A surface that mixes exposed hydrophobic side chains with charges of both signs poses a double problem: a binder has to cover the nonpolar parts without stranding the charged groups beside them. The site studied here, on NADH-quinone oxidoreductase subunit C from Aquificota, was such a surface. All structures and outcomes below were computed rather than measured, and remain unverified predictions.

Target sequence: MVAMADWLDEVKSRLGEAVLDEVEFRGENTLVLDRGSLPHSLEVLKEEFGFNSLVDLCGLDTGEDQDPRFYVVYHLRNLDTKAQLRVKVGLNEGEKVPSACEVWAGANWMEREAYDMFGIEFEGHPDLTRLYLADDFPGHPLRKDYPTEGYDFEE

Starting 91-residue minibinder: MFELNLLEEEDKKILQIIYYDKNGEPYATELTVDRLDEMSLDPRRFAFMLGRMKRLLREAAKDDGLEEEVDEYMEKAYNIMKEEREKFRKQ

Backbone model:
């Protein structure tokens, strides 16, 4: 494991300008990646660095006055080495995130979950429909500007 | 084609379930067992997280017809988590 600590440096070097920011907290590493080059960056992480598992994908709303307002957060695991990496990709209302489905098939359901809850659209997803809520449910309930009482959906 | 692992790291334990499909593609889900987080003892949060793991694994196993085997592994995982939570509570 001589290069374990160095694998993150190698990732950053390989991804270059796609890496917009880096955060380390309690041994957990997070890279903020450029949205425009995301499909290539994710493929590199899987094929060249061994992150063969997308353990989780979730949405995040940082607030109406934030830029970027939304993030998609990816939790990656190299099942062989046990290395973990968080990736965040920022976006604002009206923007789309490239789908990760062609990199990890498991992204399909989790992207639908994020779309359902936050309204985050994933470009290239084969069937981006609501997962928990009815198609005619008003709005996306995990957005910070969603009414506290909601709309009249308790029927 | 299922693995159930309890990963031990310096400050936490991670319950991991991996489903490998017929092509060898892994679908892994994880739940952190963290002694320092009192919210890990909340039965409602615990049930929600396990339910989400179950739904993710069932969706992954659907094309291979192994959804009921997912349910069996989820029961095993639940028992491991229950045992580990009892250790935290008593220690």
């Amino acid at each position: 494991m001589v290069a374990m600590a160095d694998w993150l440096d190698e990732v950053k070097s390989r991804l270059g300008e796609a890496v917009l920011d880096e955060v380390e907290f309690r041994g957990e590493n997070t890279l903020v990646l450029d949205r425009g080059s995301l499909p290539h960056s994710l493929e590199v992480l899987k094929e060249e660095f061994g992150f063969n598992s997308l353990v989780d994908l979730c949405g995040l709303d940082t607030g109406e006055d934030q830029d970027p307002r939304f993030y998609v957060v990816y939790h990656l695991r190299n099942l062989d080495t046990k290395a973990q990496l968080r990736v965040k990709v920022g976006l604002n209302e009206g923007e789309k995130v490239p789908s990760a489905c062609e990199v990890w098939a498991g992204a399909n359901w989790m992207e639908r979950e994020a779309y359902d809850m936050f309204g985050i659209e994933f470009e290239g997803h084969p069937d981006l429909t609501r997962l928990y809520l009815a198609d005619d449910f008003p709005g996306h309930p995990l957005r910070k500007d969603y009414p506290t009482e909601g709309y009249d959906f308790e029927e | 084609m299922f693995e159930l692992n309890l990963l031990e790291e310096e400050d936490k334990k991670i319950l991991q379930i991996i489903y490998y499909d017929k092509n060898g593609e892994p679908y892994a889900t994880e739940l952190t067992v963290d002694r320092l987080d009192e919210m890990s003892l909340d039965p409602r949060r615990f049930a929600f997280m396990l339910g989400r793991m179950k739904r993710l694994l069932r969706e992954a196993a659907k094309d291979d017809g192994l959804e009921e085997e997912v349910d069996e592994y989820m029961e095993k995982a639940y028992n491991i988590m229950k045992e580990e939570r009892e250790k935290f509570r008593k220690q």

The binder met the target mainly through its second and third strands and its first helix. Each mutant was built on, and compared with, the best design so far, termed the template.

R55P placed proline in the binder's first helix, where the arginine had rested against target W109 and Y132. The mutant was predicted to bind about as well as the template, which was retained. P55 touched W109 but not Y132. Elsewhere, binder L7 reached target K82, binder D34 and L36 engaged target R26, and the salt bridge from binder E9 to target R77 was lost. These gains and losses may have cancelled.

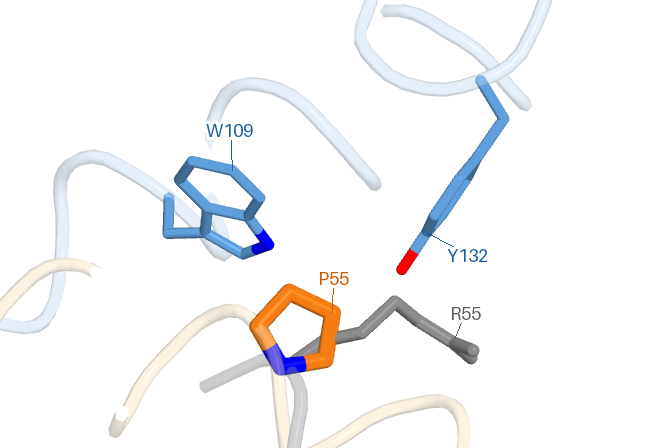
R55P beside target W109 and Y132, with the old side chain in gray, the new one in orange and target residues in blue. Throughout, dashed lines are the polar contacts of just the one model drawn; a bond that most other predictions lack is treated as absent in the text.

Y27F, A28V and E30T were combined in the third strand. Y27 had lain against target A105 and G106, A28 had grazed S53, L54, V55 and L79, and E30 had contacted V55 while pairing with R77. The modelled complex seemed far more loosely bound, and no reliable binding mode emerged. Loss of the acid or crowding by the branched valine could have been responsible.

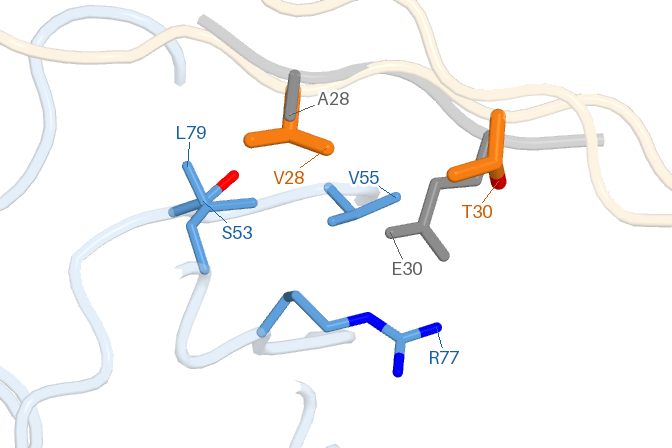
E30T and A28V, overlaid on the template's pose, near target S53, V55, R77 and L79.

E25H, P26K and A28E altered the same strand, where E25 had formed a salt bridge with target K46, P26 had rested on L79 and A28 had lightly touched the S53–V55 segment. Predicted affinity fell sharply, and the binder could not be placed with confidence. Removing an ion pair and bringing two charges close to a leucine were both plausible costs.

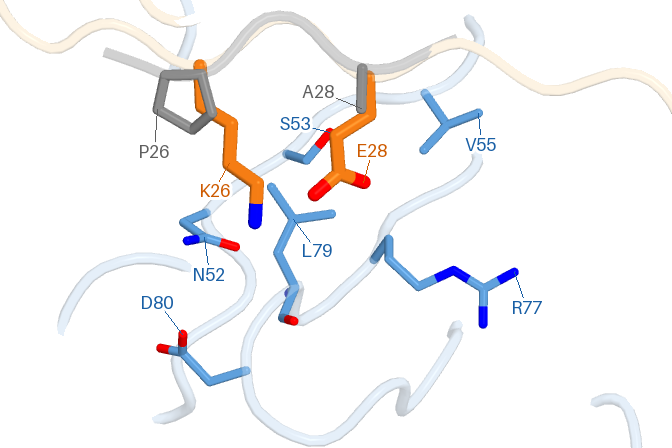
A28E and P26K, overlaid on the template's pose, near target N52, S53, V55 and L79.

K12Q neutralized a second-strand lysine that had paired with target E28. The mutant's computed grip was no tighter or looser than before, and the template was kept. Q12 only brushed target E28 and Q84, suggesting that the salt bridge had contributed little, as is common for ion pairs exposed to water.

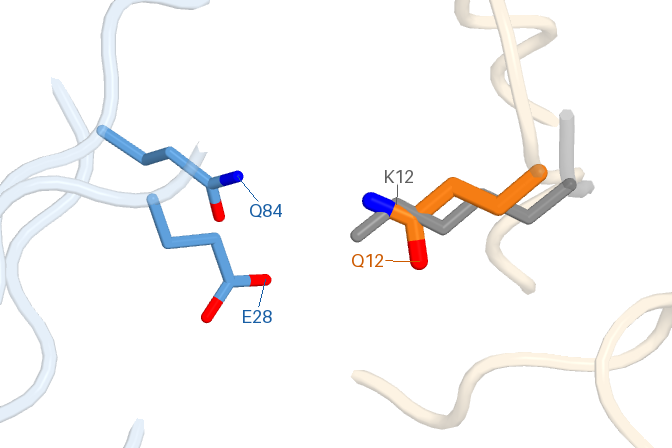
K12Q beside target E28 and Q84.

Q16E introduced an acid into the second strand, where the glutamine had made marginal contact with target R77 and L79. The substitution was predicted to give a looser binder, although E16 formed a new salt bridge with target K82. The contacts did not explain the decline; one possibility was that the pair failed to repay the cost of stripping water from the carboxylate.

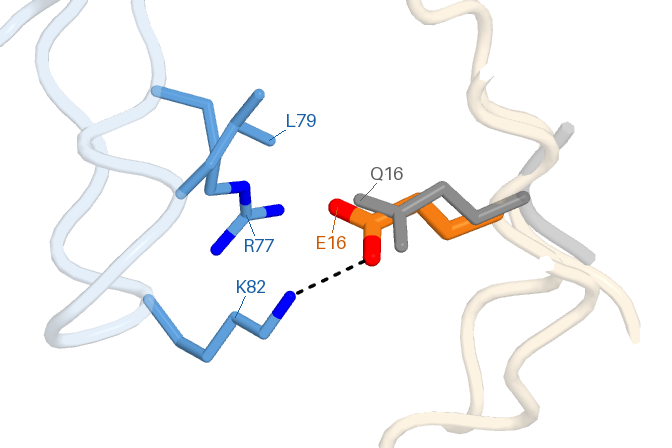
Q16E beside target R77, L79 and K82.

R52A truncated a first-helix arginine that had bridged two target acids, D56 and E113. The mutant was expected to bind less avidly than the template. A52 scarcely reached target E113 and Y132, so the probable cause was the loss of a positive partner for both carboxylates.

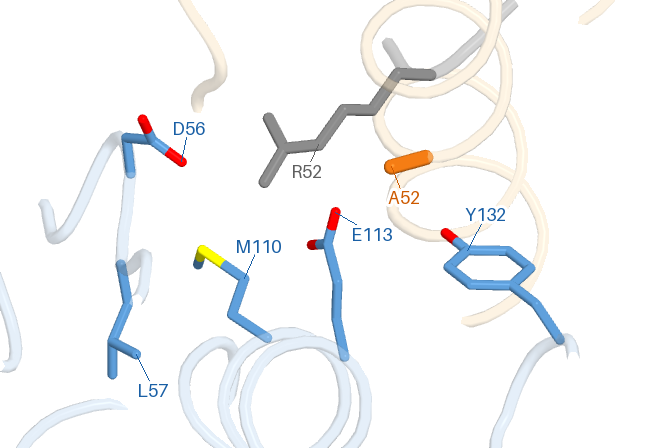
R52A beside target D56, E113 and Y132.

P26Q, A28W and R52N together replaced the proline on target L79, the alanine near V55 and the arginine paired with D56 and E113. The complex seemed much more loosely bound in the model, which found no dependable pose. Asparagine could not supply the lost charge, and tryptophan may have been too large for position 28, but their effects were not separable.

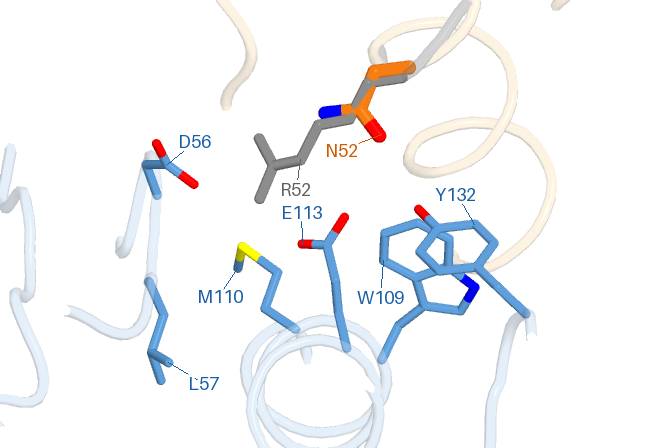
R52N, overlaid on the template's pose, near target D56, W109 and E113.

R52K exchanged the arginine at target D56 and E113 for the other strongly basic residue. Predicted affinity fell. K52 kept both salt bridges and lay against E113, so charge alone appeared insufficient. Arginine's flat guanidinium group offers more hydrogen-bond donors than lysine's amine and may have spanned the two acids better.

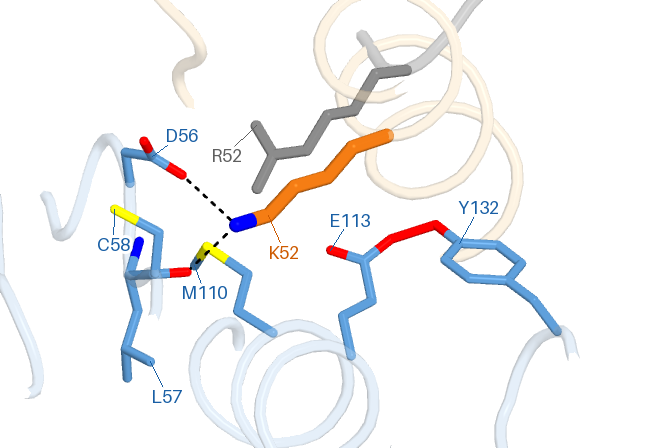
R52K beside target D56, L57 and E113.

Y27I, A28V and E59D changed the tyrosine on target A105 and G106, the alanine near V55 and L79, and a first-helix glutamate that had leaned on W109. The mutant's modelled grip was far looser than before, with no trustworthy placement. Two adjacent β-branched residues may have fitted poorly, and the shorter aspartate may have fallen short of W109.

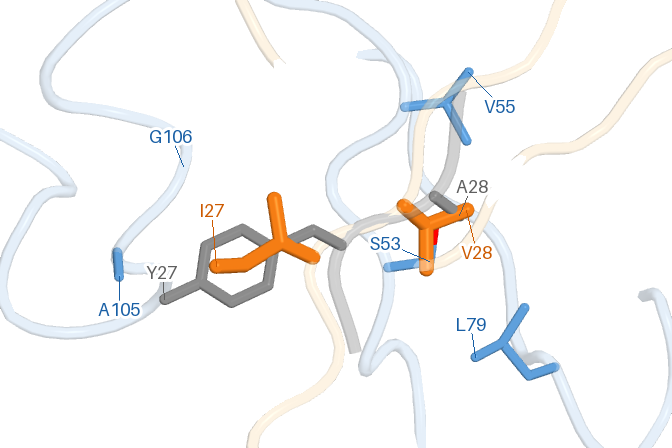
A28V and Y27I near target V55, L79, A105 and G106.

P26S, A28V and E30D involved third-strand residues that had faced target L79, the S53–V55 segment and R77, respectively. The combination was predicted to make a much looser binder, and its position on the target was unresolved. Every mutant so far with a larger residue 28 had fared badly, consistent with limited room there, although each also carried other substitutions.

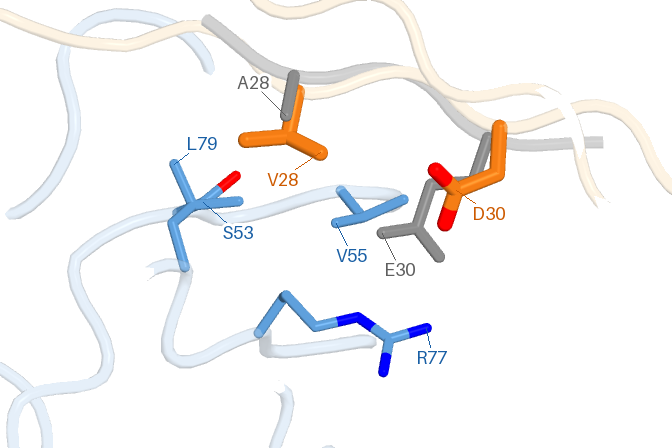
E30D and A28V, overlaid on the template's pose, near target S53, V55, R77 and L79.

E30K reversed the charge of the glutamate that had lain on target V55 and paired with R77. The mutant was predicted to bind far less avidly than the template, and no convincing complex was obtained. This single substitution pointed to position 30 as important, presumably because lysine replaced an attraction to R77 with a repulsion.

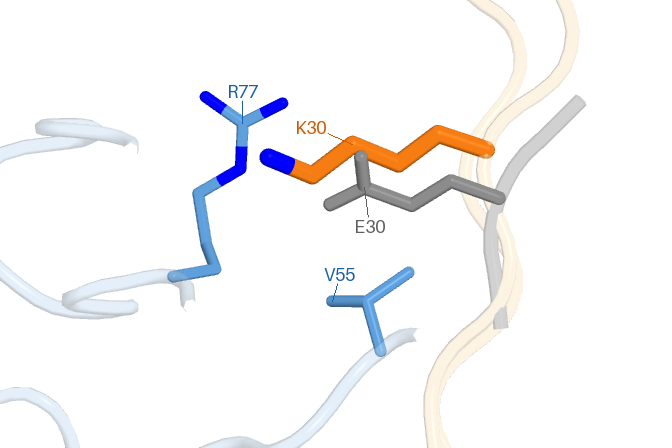
E30K, overlaid on the template's pose, near target V55 and R77.

R52Y put an aromatic ring in place of the arginine bridging target D56 and E113. The computed complex seemed far more loosely bound and lacked a well-defined pose. Tyrosine, like alanine, removed the charge, but its rigid bulk may also have obstructed the approach of the helix, which would account for the larger penalty.

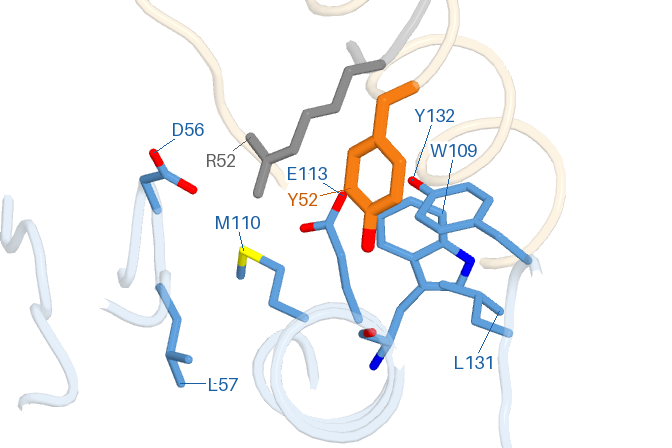
R52Y, overlaid on the template's pose, near target D56, W109, E113 and Y132.

Y20R, E30D and R55W replaced a second-strand tyrosine at the edge of target L79, the glutamate paired with R77, and the arginine on W109 and Y132. Predicted affinity dropped steeply, leaving the binding mode uncertain. Aspartate kept the charge but, being one methylene shorter, may have reached R77 poorly; either of the other substitutions could also have been responsible.

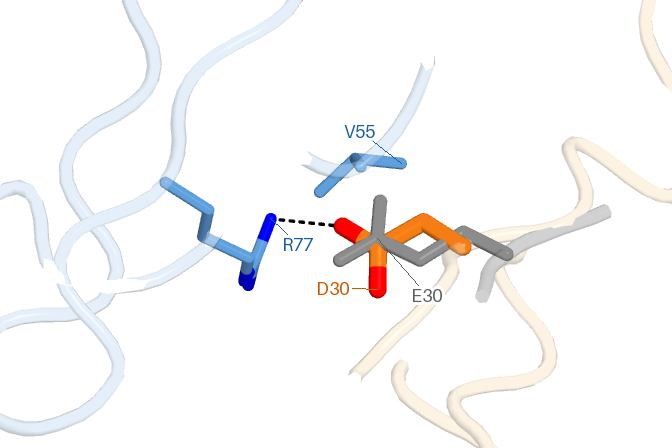
E30D near target V55 and R77.

E3K reversed a charge in the first strand, at a position with no persistent target contact. The mutant's predicted grip was tighter than before, and it became the template. K3 also stayed clear of the target. Binder L7 gained contact with target K82, but it had done so in R55P without net benefit, so the contacts offered no clear explanation. Reduced long-range repulsion from the acidic target was one possibility.

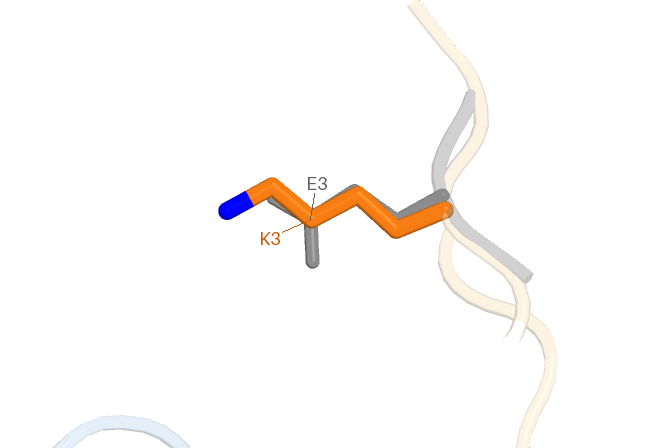
E3K, with no target residue close enough to be drawn.

I14T, A60Y and F88Y were then added together. I14, in the second strand, had grazed target R77, whereas A60 and F88, in the first and second helices, had made no lasting target contact. The set was predicted to give a tighter binder and was carried forward with E3K. Y60 lay against target G106 and binder P26 gained contact with target N52, while T14 still only skimmed R77 and Y88 remained off the interface. Glycine leaves backbone exposed for a flat ring to cover, making A60Y a plausible contributor, but it was not tested alone.

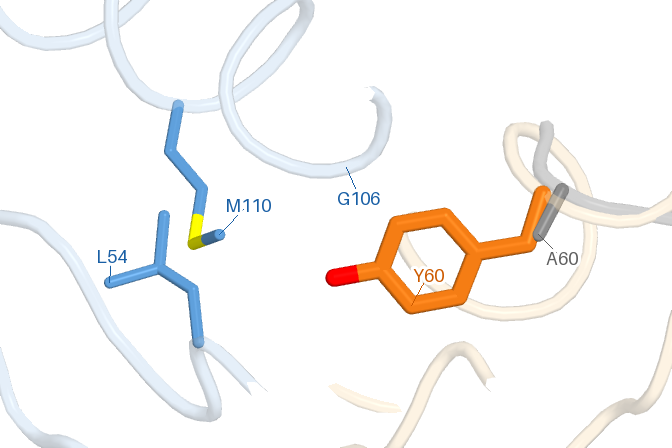
A60Y beside target L54, G106 and M110.

L56Q made polar a first-helix residue that had nestled against target W109 and M110. The mutant was expected to bind less avidly than the new template. Q56 still touched W109 and formed a hydrogen bond to the backbone of target V55, but it lost M110, and binder Y27 lost target A105. The added bond apparently did not compensate for poorer hydrophobic packing.

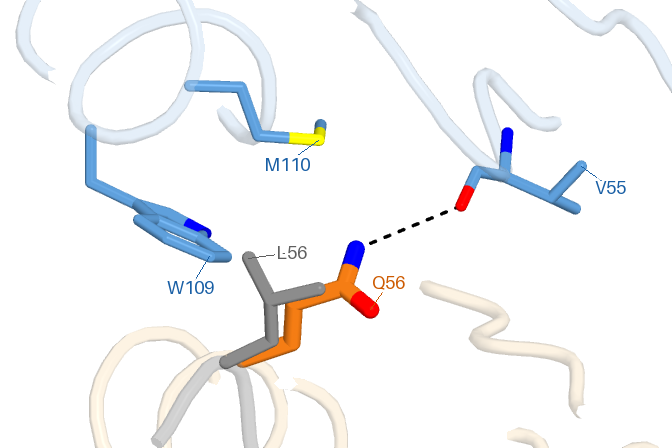
L56Q beside target V55, W109 and M110.

R52K was revisited in this template, where the arginine had paired with target D56 and E113, lain against W109 and E113, and donated a hydrogen bond to the L57 backbone. The modelled complex seemed more loosely bound. K52 retained both salt bridges and the W109 contact but lost the backbone bond and the packing against E113; binder P26 also left target N52. This again suggested that the guanidinium's shape and donors mattered beyond its charge.

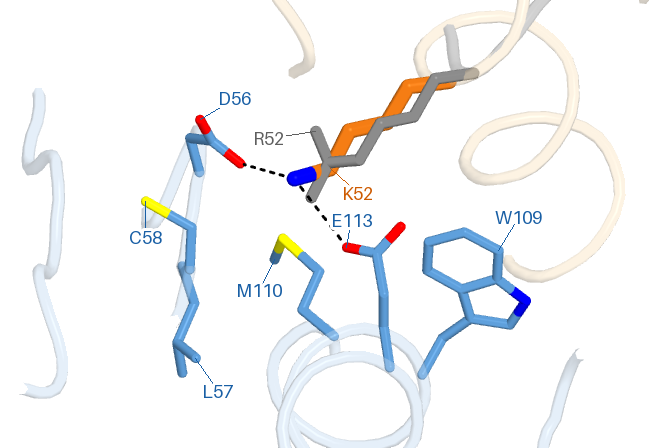
R52K beside target D56, L57, W109 and E113.

E30A cut the glutamate on target V55 and R77 back to a methyl group. Predicted affinity fell by a wide margin. A30 had no salt bridge and hardly reached V55. Binder L7 shifted from target K82 to R77, and the contacts of binder P26 with N52 and Y60 with G106 disappeared. Since merely removing the acid was so costly, E30 probably helped to position the wider interface.

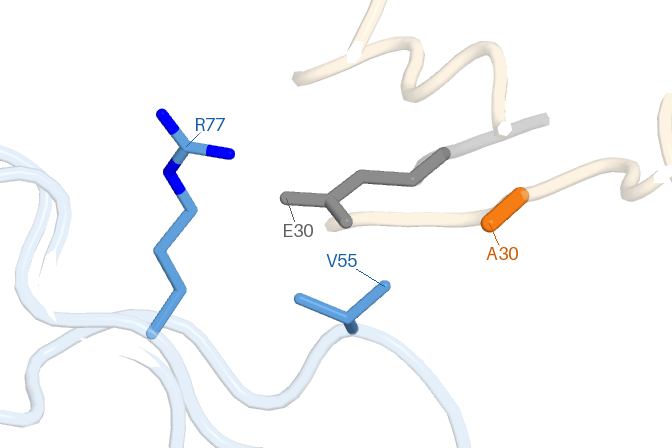
E30A beside target V55 and R77.

The best design overall thus carried E3K, I14T, A60Y and F88Y. It was predicted to bind far better than the starting design, through a confidently modelled interface.

Final sequence: MFKLNLLEEEDKKTLQIIYYDKNGEPYATELTVDRLDEMSLDPRRFAFMLGRMKRLLREYAKDDGLEEEVDEYMEKAYNIMKEEREKYRKQ

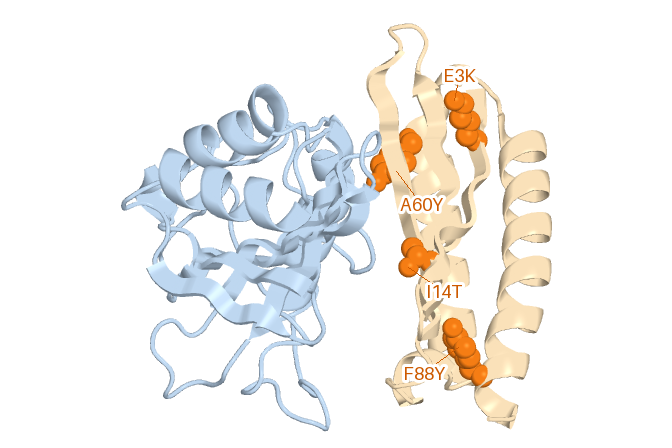
The final complex, with the target in pale blue, the binder in pale orange and side chains that differ from the start as orange spheres.

Overall, the predictions favored two charged anchors with hydrophobic packing alongside. Binder position 30 called for glutamate, whose chain lay on target V55 while its acid paired with R77. Position 52 called for arginine, which engaged target D56, E113 and the L57 backbone better than lysine appeared to. Position 56 favored nonpolar leucine over glutamine against target W109 and M110. With less direct support, the predictions favored a small residue at 28 beside target L79, and tyrosines at 27 and 60 over the target's A105–G106 patch. Positions 12 and 55 each tolerated a substitution, and lysine at 3 helped from outside the interface. The changes to avoid were removal or reversal of the charge at 30, loss of arginine at 52 (especially to an aromatic ring), an acid at 16 and, tentatively, added bulk at 28. Neither the new salt bridge of E16 nor the new hydrogen bond of Q56 was enough to improve predicted binding.